# Nanobody designs against Reyvirus DNA primase

Target, DNA primase from Reyvirus (possibly a single domain): MKVWAAAVVNNGGDHYVFVSLNKEGIREQILEMARNECDDRAYFEKYYADDYLDYDDYLVDQYLIQAHEEIDL

Starting nanobody, numbered sequentially rather than by an antibody scheme: QVQLVESGGGLVQAGGSLRLSCAASGFTIDVWRMEWYRQAPGKEREGVAATTGFGHGTRYADSVKGRFTISRDNAKNTVYLQMNSLKPEDTAVYYCNVRPRSRWGYRGDYWGQGTQVTVSA

Predicted starting complex, target first:
Amino acid sequence: MKVWAAAVVNNGGDHYVFVSLNKEGIREQILEMARNECDDRAYFEKYYADDYLDYDDYLVDQYLIQAHEEIDL
Amino acid sequence: QVQLVESGGGLVQAGGSLRLSCAASGFTIDVWRMEWYRQAPGKEREGVAATTGFGHGTRYADSVKGRFTISRDNAKNTVYLQMNSLKPEDTAVYYCNVRPRSRWGYRGDYWGQGTQVTVSA
């Protein structure tokens, strides 16, 4: 069985480790955290709207430090 | 150590096709935004195509839409650029890029060595 582990930094500079059975679970945890603490939509629209698929795609990229798929032995 | 290695460039006549590969090592591409850039002589480097983090979508420069397709193969840790209907204007060095960064902090900017694509009239 494999799990994903990710290192994440929030907009206050705090570091977290998220784990999930799949990579989409990592993304969902990041978005849940970001929605509870961050409203960066005006900045996104001004500077990054052409670079990303959407605001969620932009947010995830701001929080993610690194991620790995690991084998759980 | 993060490393990107492009391959697949060459000389092709207008209207032809090429497929570029970007083999990644030192990280898992699955969750990262991966991009292709190109630079023609005397021009600034420009974005060509991107595949989003987690693979949810793709983006293309207007000049290549409908002709180029970016894709990824996570099992091979490789990103591809399929280039069809090539034009002399597509002549450039093509680079693969990953930018693991956070607006709260900067993480790096990694580029491959580039692969030359030359399209003859």
């Amino acid at each position: 069985m494999k799990v994903w582990a990710a290192a994440v930094v929030n907009n206050g500079g705090d570091h977290y480790v998220f784990v999930s059975l799949n990579k989409e679970g990592i993304r969902e945890q990041i978005l849940e955290m970001a929605r509870n603490e961050c409203d960066d939509r005006a900045y996104f629209e001004k500077y990054y709207a052409d670079d990303y698929l959407d605001y969620d795609d932009y947010l995830v990229d701001q929080y993610l430090i690194q991620a790995h798929e690991e084998i759980d032995l | 150590q993060v490393q990107l290695v492009e391959s697949g460039g060459g000389l092709v006549q207008a209207g032809g096709s090429l497929r570029l590969s970007c083999a990644a090592s030192g990280f898992t591409i699955d969750v990262w935004r991966m991009e292709w850039y190109r630079q023609a002589p005397g021009k600034e480097r420009e974005g060509v195509a991107a595949t989003t983090g987690f693979g949810h979508g793709t983006r293309y420069a207007d000049s290549v839409k409908g002709r180029f397709t970016i894709s990824r193969d996570n099992a091979k840790n490789t990103v591809y650029l399929q280039m069809n209907s090539l034009k002399p204007e597509d002549t450039a060095v093509y680079y693969c890029n990953v930018r693991p960064r956070s607006r709260w902090g900067y993480r790096g900017d990694y580029w491959g060595q580039g692969t030359q694509v030359t399209v003859s009239a």

All structures and binding outcomes described here are computed predictions, not measurements.

Design 1. With Gly53Leu/Ser102Gly, the binder is predicted to hold the target less firmly than its parent, the starting nanobody. In the parent, Gly53 in CDR2 only grazes the target's Asp57, while Ser102 in CDR3 lies against the target's Gln62 and hydrogen bonds to its backbone. The variant cannot be placed reliably on the target, and the effects of added bulk and a lost hydroxyl cannot be separated. The parent is kept.

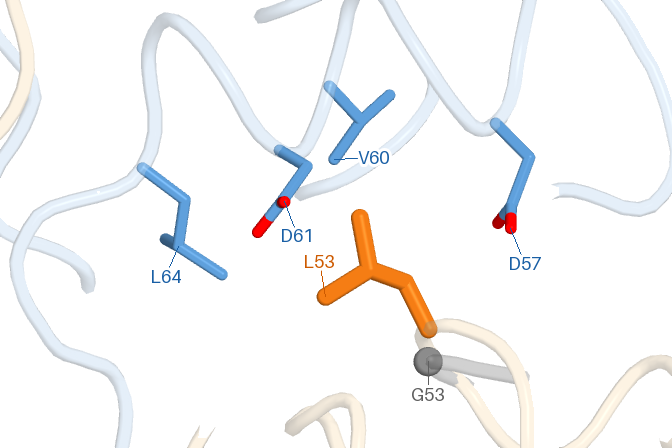
Gly53Leu near target Asp57, Val60, Asp61 and Leu64, with the old side chain gray, the new one orange and target residues blue. The close-ups each come from a single predicted structure, whose polar contacts are dashed; the text goes by what most predictions agree on, which may be fewer bonds.

Design 2. The Gly53Phe variant looks like a worse binder than the parent in the prediction. A large ring replaces the glycine beside target Asp57, and again no dependable binding arrangement emerges. This version of CDR2 may have trouble accommodating bulk at 53. The substitution is dropped.

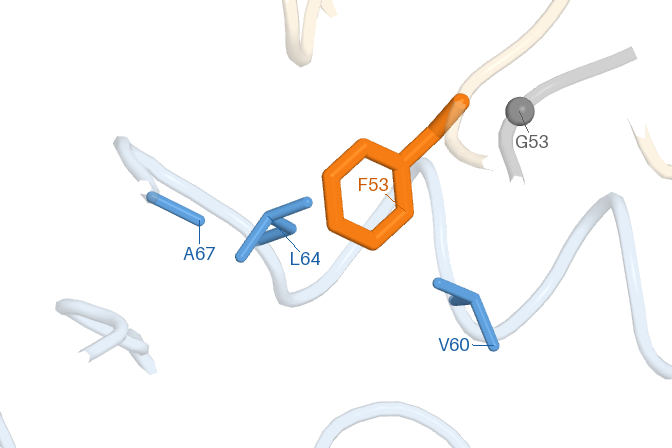
Gly53Phe with target Val60, Leu64 and Ala67.

Design 3. If Ala50Leu/Thr52Ala is applied to the binder, binding is expected to go up. In CDR2, Ala50 has no lasting contact, whereas Leu50 brushes the target from Asp50 to Leu53. Binder residue 52 trades contact with target Asp57 for contact with target Leu53. Nearby, the binder's Phe54 reaches target Leu64 and its His56 hydrogen bonds to target Arg27, although Ser102 lets go of target Gln62. The nonpolar pair may seat CDR2 better against the target's Tyr52–Leu53 loop, but neither substitution can be credited alone. This design becomes the parent.

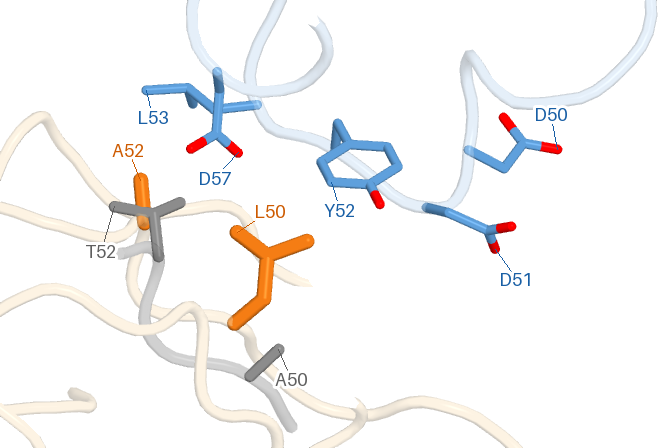
Ala50Leu/Thr52Ala with target Asp50, Asp51, Tyr52, Leu53 and Asp57.

Design 4. Think of Gly53Phe, made on this new parent, as a predicted upgrade to binding. Where glycine only skims target Asp57, Phe53 rests against Asp57, Val60, Asp61 and Leu64, and its backbone hydrogen bonds to Asp57. The neighboring binder residue Phe54 gives up target Val60 but gains Ile30 and Ala67. The two rings appear to cover adjoining hydrophobic surface. Since the same substitution loses in design 2, its benefit depends on the changes at 50 and 52, perhaps because they make room for it. Phe53 is carried forward.

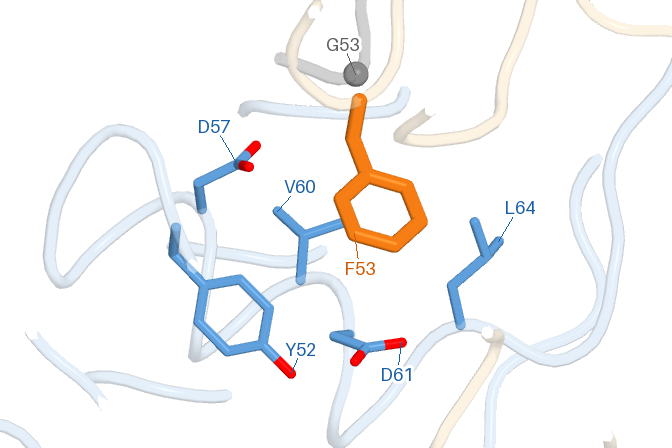
Gly53Phe with target Tyr52, Asp57, Val60, Asp61 and Leu64.

Design 5. Thr28Tyr/Phe53Gly vs. the parent, for predicted binding: a large advantage to the parent. In CDR1, Thr28 scarcely meets target Ala67, while Tyr28 lies against target Trp4, His68 and Glu69 and hydrogen bonds to the Glu69 backbone. Gly53, however, retains only a faint contact with target Asp57, and the binder's Phe54 loses target Ile30 and Ala67. The new CDR1 contacts apparently do not make up for the missing ring, though Tyr28 is not tested alone. Neither substitution is kept.

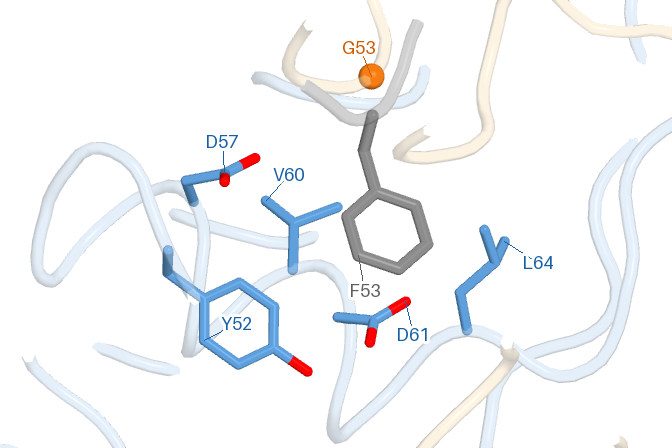
Phe53Gly with target Tyr52, Asp57, Val60, Asp61 and Leu64.

Design 6. With Leu50Lys/Phe54Pro, the binder is modelled as holding the target far less firmly. The parent's Phe54 nestles among target Lys23, Ile26, Arg27, Ile30, Leu64 and Ala67, but proline makes only glancing contact with Leu64. Lys50 leaves target Tyr52 and Leu53 for a salt bridge with Asp51, contact with Tyr48 and a hydrogen bond to the Tyr47 backbone. The whole binder sits differently, plausibly because both hydrophobic footholds are gone. The parent stays.

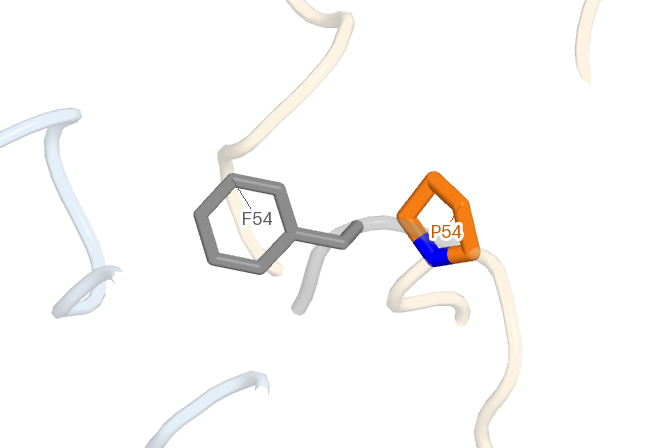
Phe54Pro, with the old binder laid onto the new pose and no target residue close enough to draw.

Design 7. The Thr51Ile/Pro100Arg variant looks like a better binder than the parent, as modelled. In CDR3, Pro100 hardly reaches target Asp61. Arg100 forms a salt bridge with it and hydrogen bonds to the target backbone at Asp61, Leu64 and Ile65, a natural role for a long, positive side chain rich in hydrogen bond donors. The binder's Trp104 also gains a hydrogen bond to the backbone of target Val9. Binder residue 51 makes no lasting contact either way, so the arginine is the likelier contributor, although an indirect effect of Ile51 remains possible. Both are carried forward.

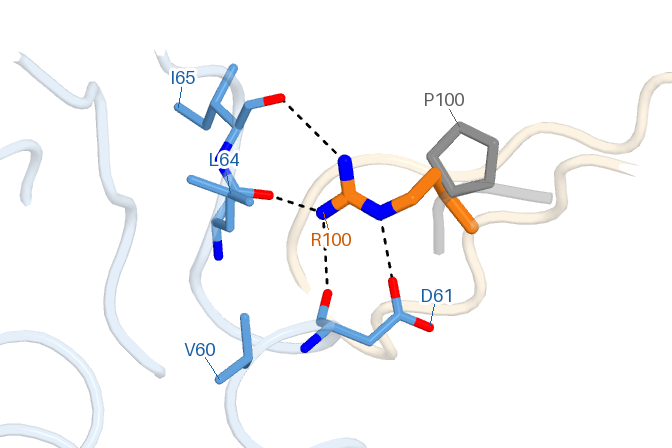
Pro100Arg with target Val60, Asp61, Leu64 and Ile65.

Design 8. If Phe54Lys/Ser102Asn is applied, predicted binding falls sharply. The parent's Phe54 occupies a largely hydrophobic pocket bordered by target Lys23 and Arg27, likely a poor home for another positive charge. Asn102 replaces a serine that, in this parent, hydrogen bonds to the backbone of target Gln62. The variant finds no convincing placement, and either change could contribute. Both are discarded.

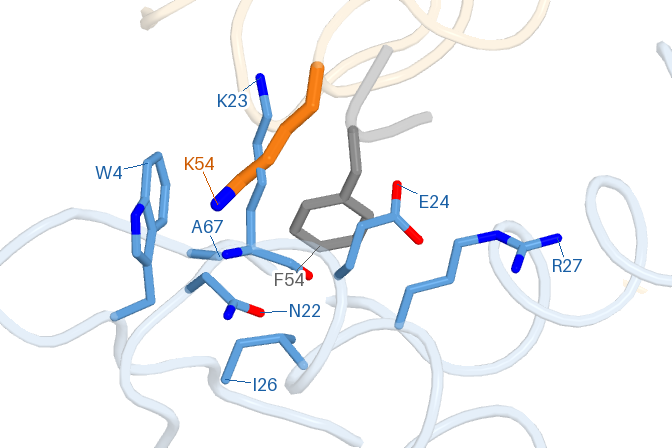
Phe54Lys laid onto the parent's pose, with target Trp4, Lys23, Glu24, Ile26, Arg27 and Ala67.

Design 9. Think of Phe53Lys/Arg103Leu as a major downgrade to predicted binding. It takes the binder's ring away from target Val60 and Leu64. It also removes a CDR3 arginine that forms a salt bridge with target Asp40 and leans on Tyr43, and leucine cannot replace that charge pairing. With both changed, the model yields no trustworthy complex, so their separate costs are unknown. The parent is retained.

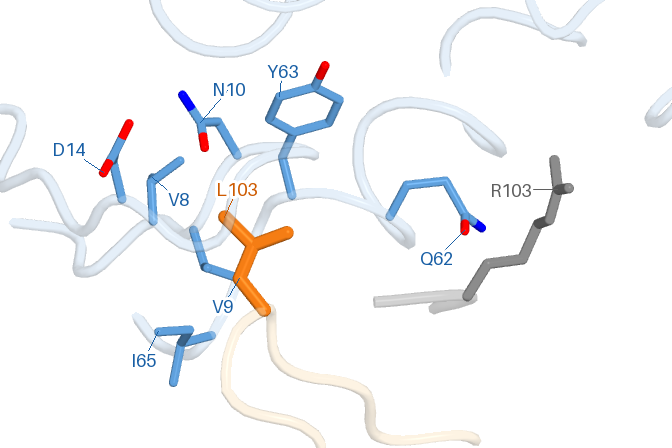
Arg103Leu laid onto the parent's pose, with target Val8, Val9, Asn10, Asp14, Gln62, Tyr63 and Ile65.

Design 10. Phe53Glu vs. the parent: a wide predicted advantage to the parent. Glu53 still meets target Val60, Asp61 and Leu64, but it loses the backbone hydrogen bond to Asp57 and brings a negative charge close to both aspartates. The binder's Arg101 also loses its hold on target Tyr48, Asp51 and Asp61. Reaching the same residues is evidently not enough, and charge repulsion probably adds to the cost of losing the ring. Phe53 stays.

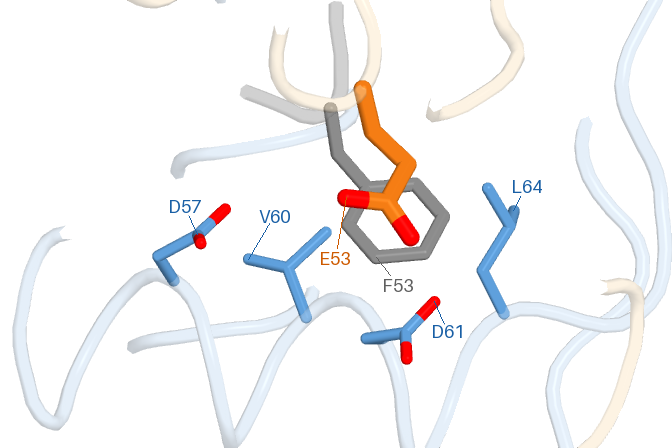
Phe53Glu with target Asp57, Val60, Asp61 and Leu64.

Design 11. With Arg100Gly, the binder is expected to grip the target less firmly. Glycine only brushes target Asp61, giving up the salt bridge and the hydrogen bonds to the target backbone. Further along CDR3, Arg101 loses its salt bridge with target Asp51 and Ser102 leaves target Gln62. This single change supports a role for the arginine itself, perhaps including steadying the loop. Arg100 is kept.

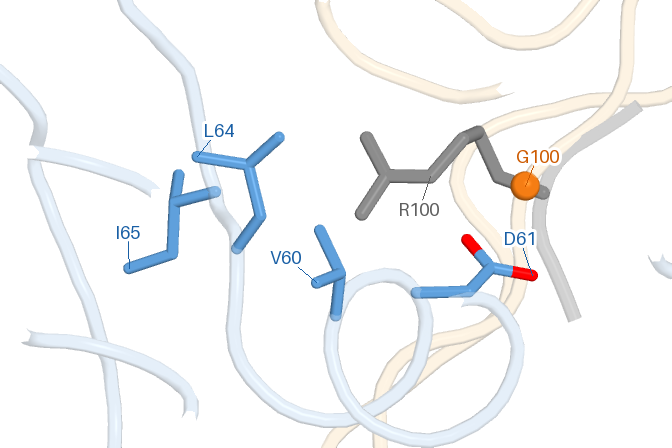
Arg100Gly with target Val60, Asp61, Leu64 and Ile65.

Design 12. The Phe53Ala/Ser102Thr variant looks like a much worse binder than the parent in the model. Ala53 only skims target Asp57 and Val60, and Thr102 keeps a marginal contact with target Gln62 without serine's hydrogen bond. The binder's Trp104 loses its hydrogen bonds to the backbone of target Val9 and Asn10. Alanine is probably too small to stand in for the ring, and branched threonine may unsettle CDR3, but the two effects are not separated. Neither change is adopted.

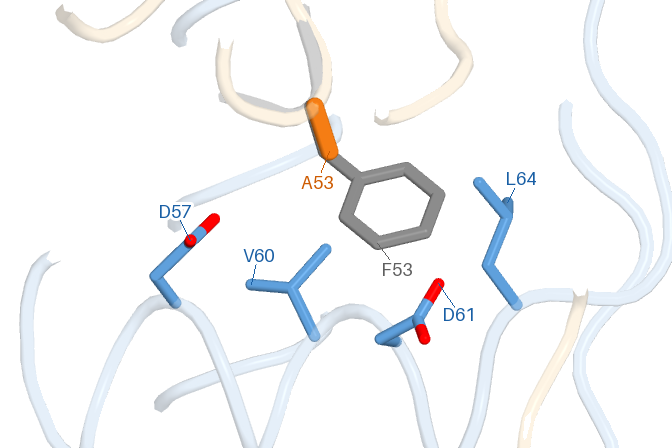
Phe53Ala with target Asp57, Val60, Asp61 and Leu64.

Design 13. If Ser102Gln is applied, computed binding goes down. Glutamine preserves serine's contact with target Gln62 and extends the hydrogen bonding to the backbone of Asp61 and Leu64. However, the binder's Trp104 pulls away from target Val9, and its Arg101 loses the salt bridge with target Asp51. The longer side chain seems to gain its bonds at its neighbors' expense. Ser102 remains.

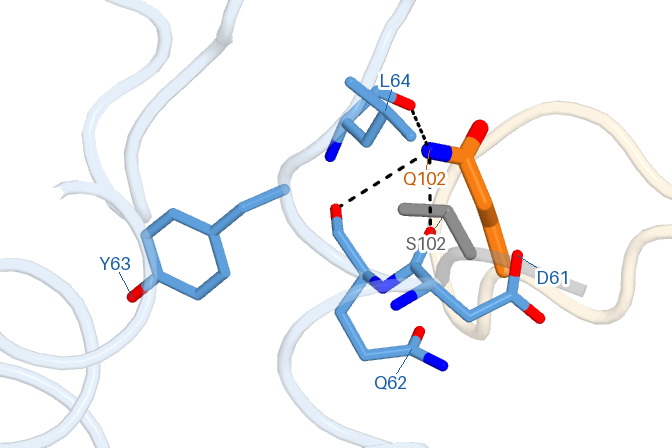
Ser102Gln with target Asp61, Gln62, Tyr63 and Leu64.

Design 14. Think of Phe54Glu/Ser102Arg as a steep downgrade in expected binding. Glutamate might complement target Lys23 and Arg27, but it is a poor match for Ile26, Ile30, Val60, Leu64 and Ala67, which also surround the parent's Phe54. Arginine meanwhile replaces the compact serine beside target Gln62. No reliable arrangement is found, leaving each change's share of the loss unresolved. The parent is unchanged.

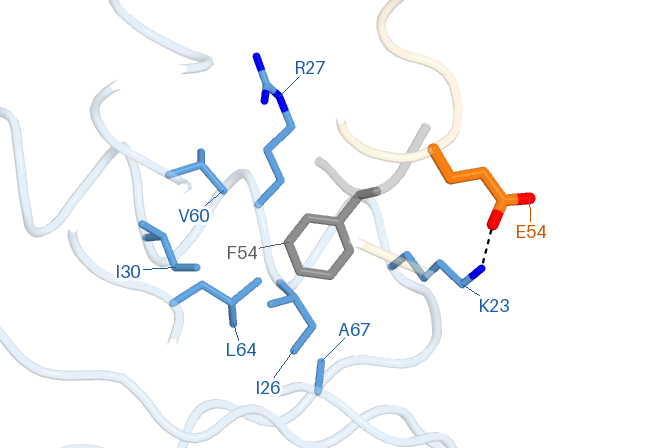
Phe54Glu with target Lys23, Ile26, Arg27, Ile30, Val60, Leu64 and Ala67.

Design 15. Asp30Leu/Arg100Asn vs. the parent: the prediction strongly favors the parent. In CDR1, Leu30 contacts target Trp4 and Lys23 but forfeits aspartate's salt bridge with Lys23. Short, neutral Asn100 only grazes target Asp61. The binder's Arg107 steps in to bond with target Asp61 and the Leu64 backbone, yet Trp104 loses its bonds to target Val9 and Asn10. Both lost charge pairs may matter, and neither substitution is kept.

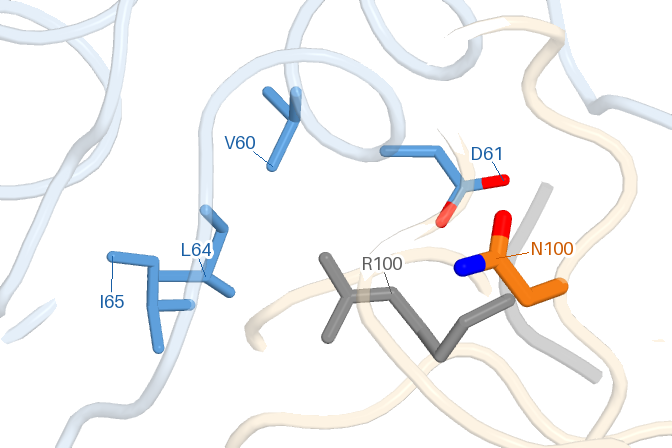
Arg100Asn with target Val60, Asp61, Leu64 and Ile65.

Design 16. With Phe53Tyr/Arg99Ile, the binder is predicted to hold on less firmly. Tyr53 keeps phenylalanine's contacts and adds a hydrogen bond to target Asp61, while CDR3 residue 99 only just reaches Asp61 as either arginine or isoleucine. Trp104 in the binder loses its bond to the backbone of target Asn10. These small contact changes do not clearly explain the result. The parent stands.

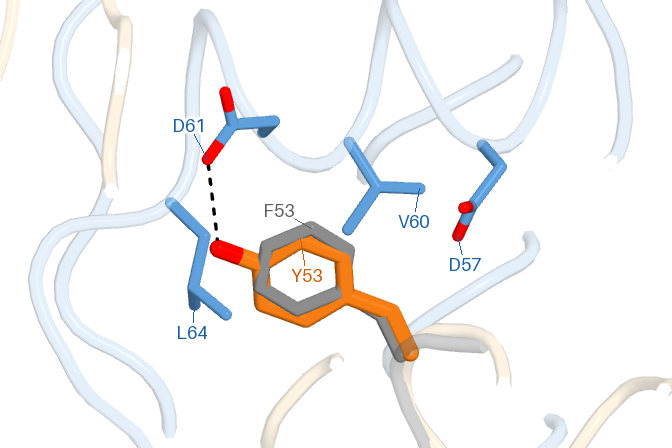
Phe53Tyr with target Asp57, Val60, Asp61 and Leu64.

Design 17. The Phe54Tyr variant looks like a far worse binder than the parent by prediction. Tyrosine keeps contact with target Lys23 and Arg27 but loses Ile26, Ile30, Val60, Leu64 and Ala67. The pocket seems to lack either the room or a polar partner for the added hydroxyl, leaving the ring at its rim. Phe54 is retained.

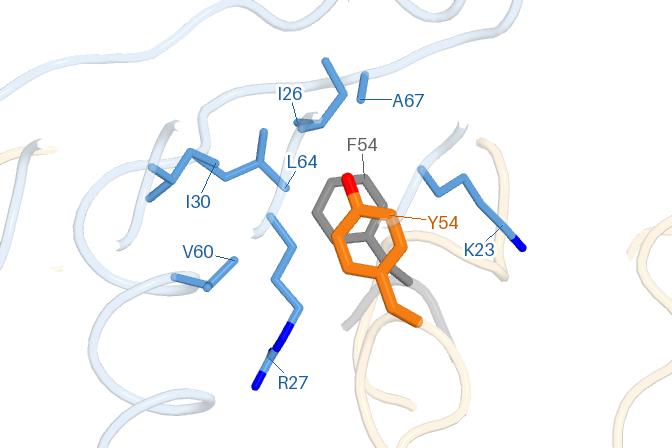
Phe54Tyr with target Lys23, Ile26, Arg27, Ile30, Val60, Leu64 and Ala67.

Design 18. If Phe54Asp is applied, binding is expected to drop steeply. The ring that spans the pocket from target Ile26 to Ala67 gives way to a short, charged side chain, and the binder can no longer be placed with confidence. The positive rim apparently cannot compensate for an unfilled hydrophobic interior. The substitution is dropped.

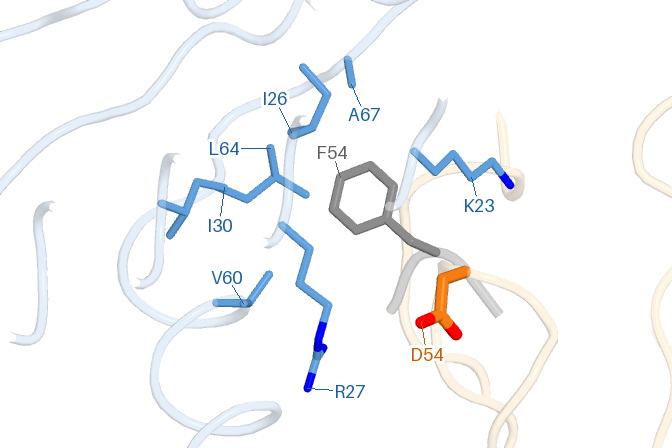
Phe54Asp with target Lys23, Ile26, Arg27, Ile30, Val60, Leu64 and Ala67.

The best overall is design 7, which carries Ala50Leu/Thr51Ile/Thr52Ala/Gly53Phe/Pro100Arg. It has a confidently modelled interface and is predicted to bind far better than the starting nanobody.

Final sequence: QVQLVESGGGLVQAGGSLRLSCAASGFTIDVWRMEWYRQAPGKEREGVALIAFFGHGTRYADSVKGRFTISRDNAKNTVYLQMNSLKPEDTAVYYCNVRRRSRWGYRGDYWGQGTQVTVSA

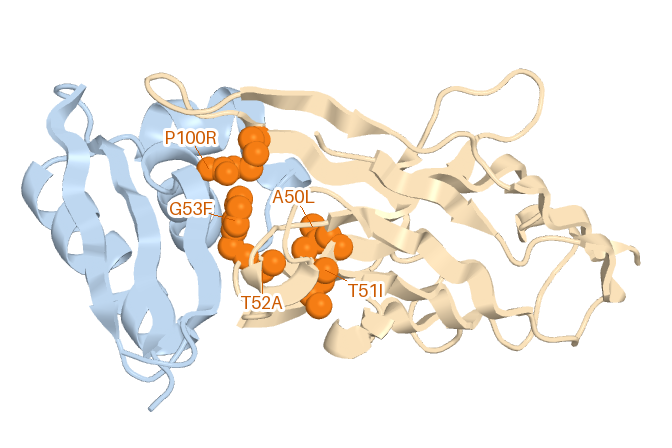
The final complex, with the target pale blue, the binder pale orange and side chains that differ from the start as orange spheres.

Against this target, the predictions favor a hydrophobic CDR2 built around phenylalanine at both 53 and 54. Phe54 fills the pocket lined by target Ile26, Ile30, Val60, Leu64 and Ala67, where even tyrosine is a poor substitute. Phe53 covers target Val60, Asp61 and Leu64, but helps only once Leu50 and Ala52 are in place against the target's Tyr52–Leu53 loop.

In CDR3 they favor positive side chains facing the target's aspartates: Arg100 for Asp61 and the nearby backbone, Arg101 for Asp51 and Arg103 for Asp40. Among these, only Arg100 is tested alone. Position 102 does best as a small serine beside target Gln62, and several weaker designs disturb the untested Trp104 where it meets the target's Val9–Asn10 strand.

The predictions argue against polar or charged side chains at binder position 54, small or acidic ones at 53, short ones at 100, and extra hydrogen bonds at 102 that cost the neighboring residues their contacts.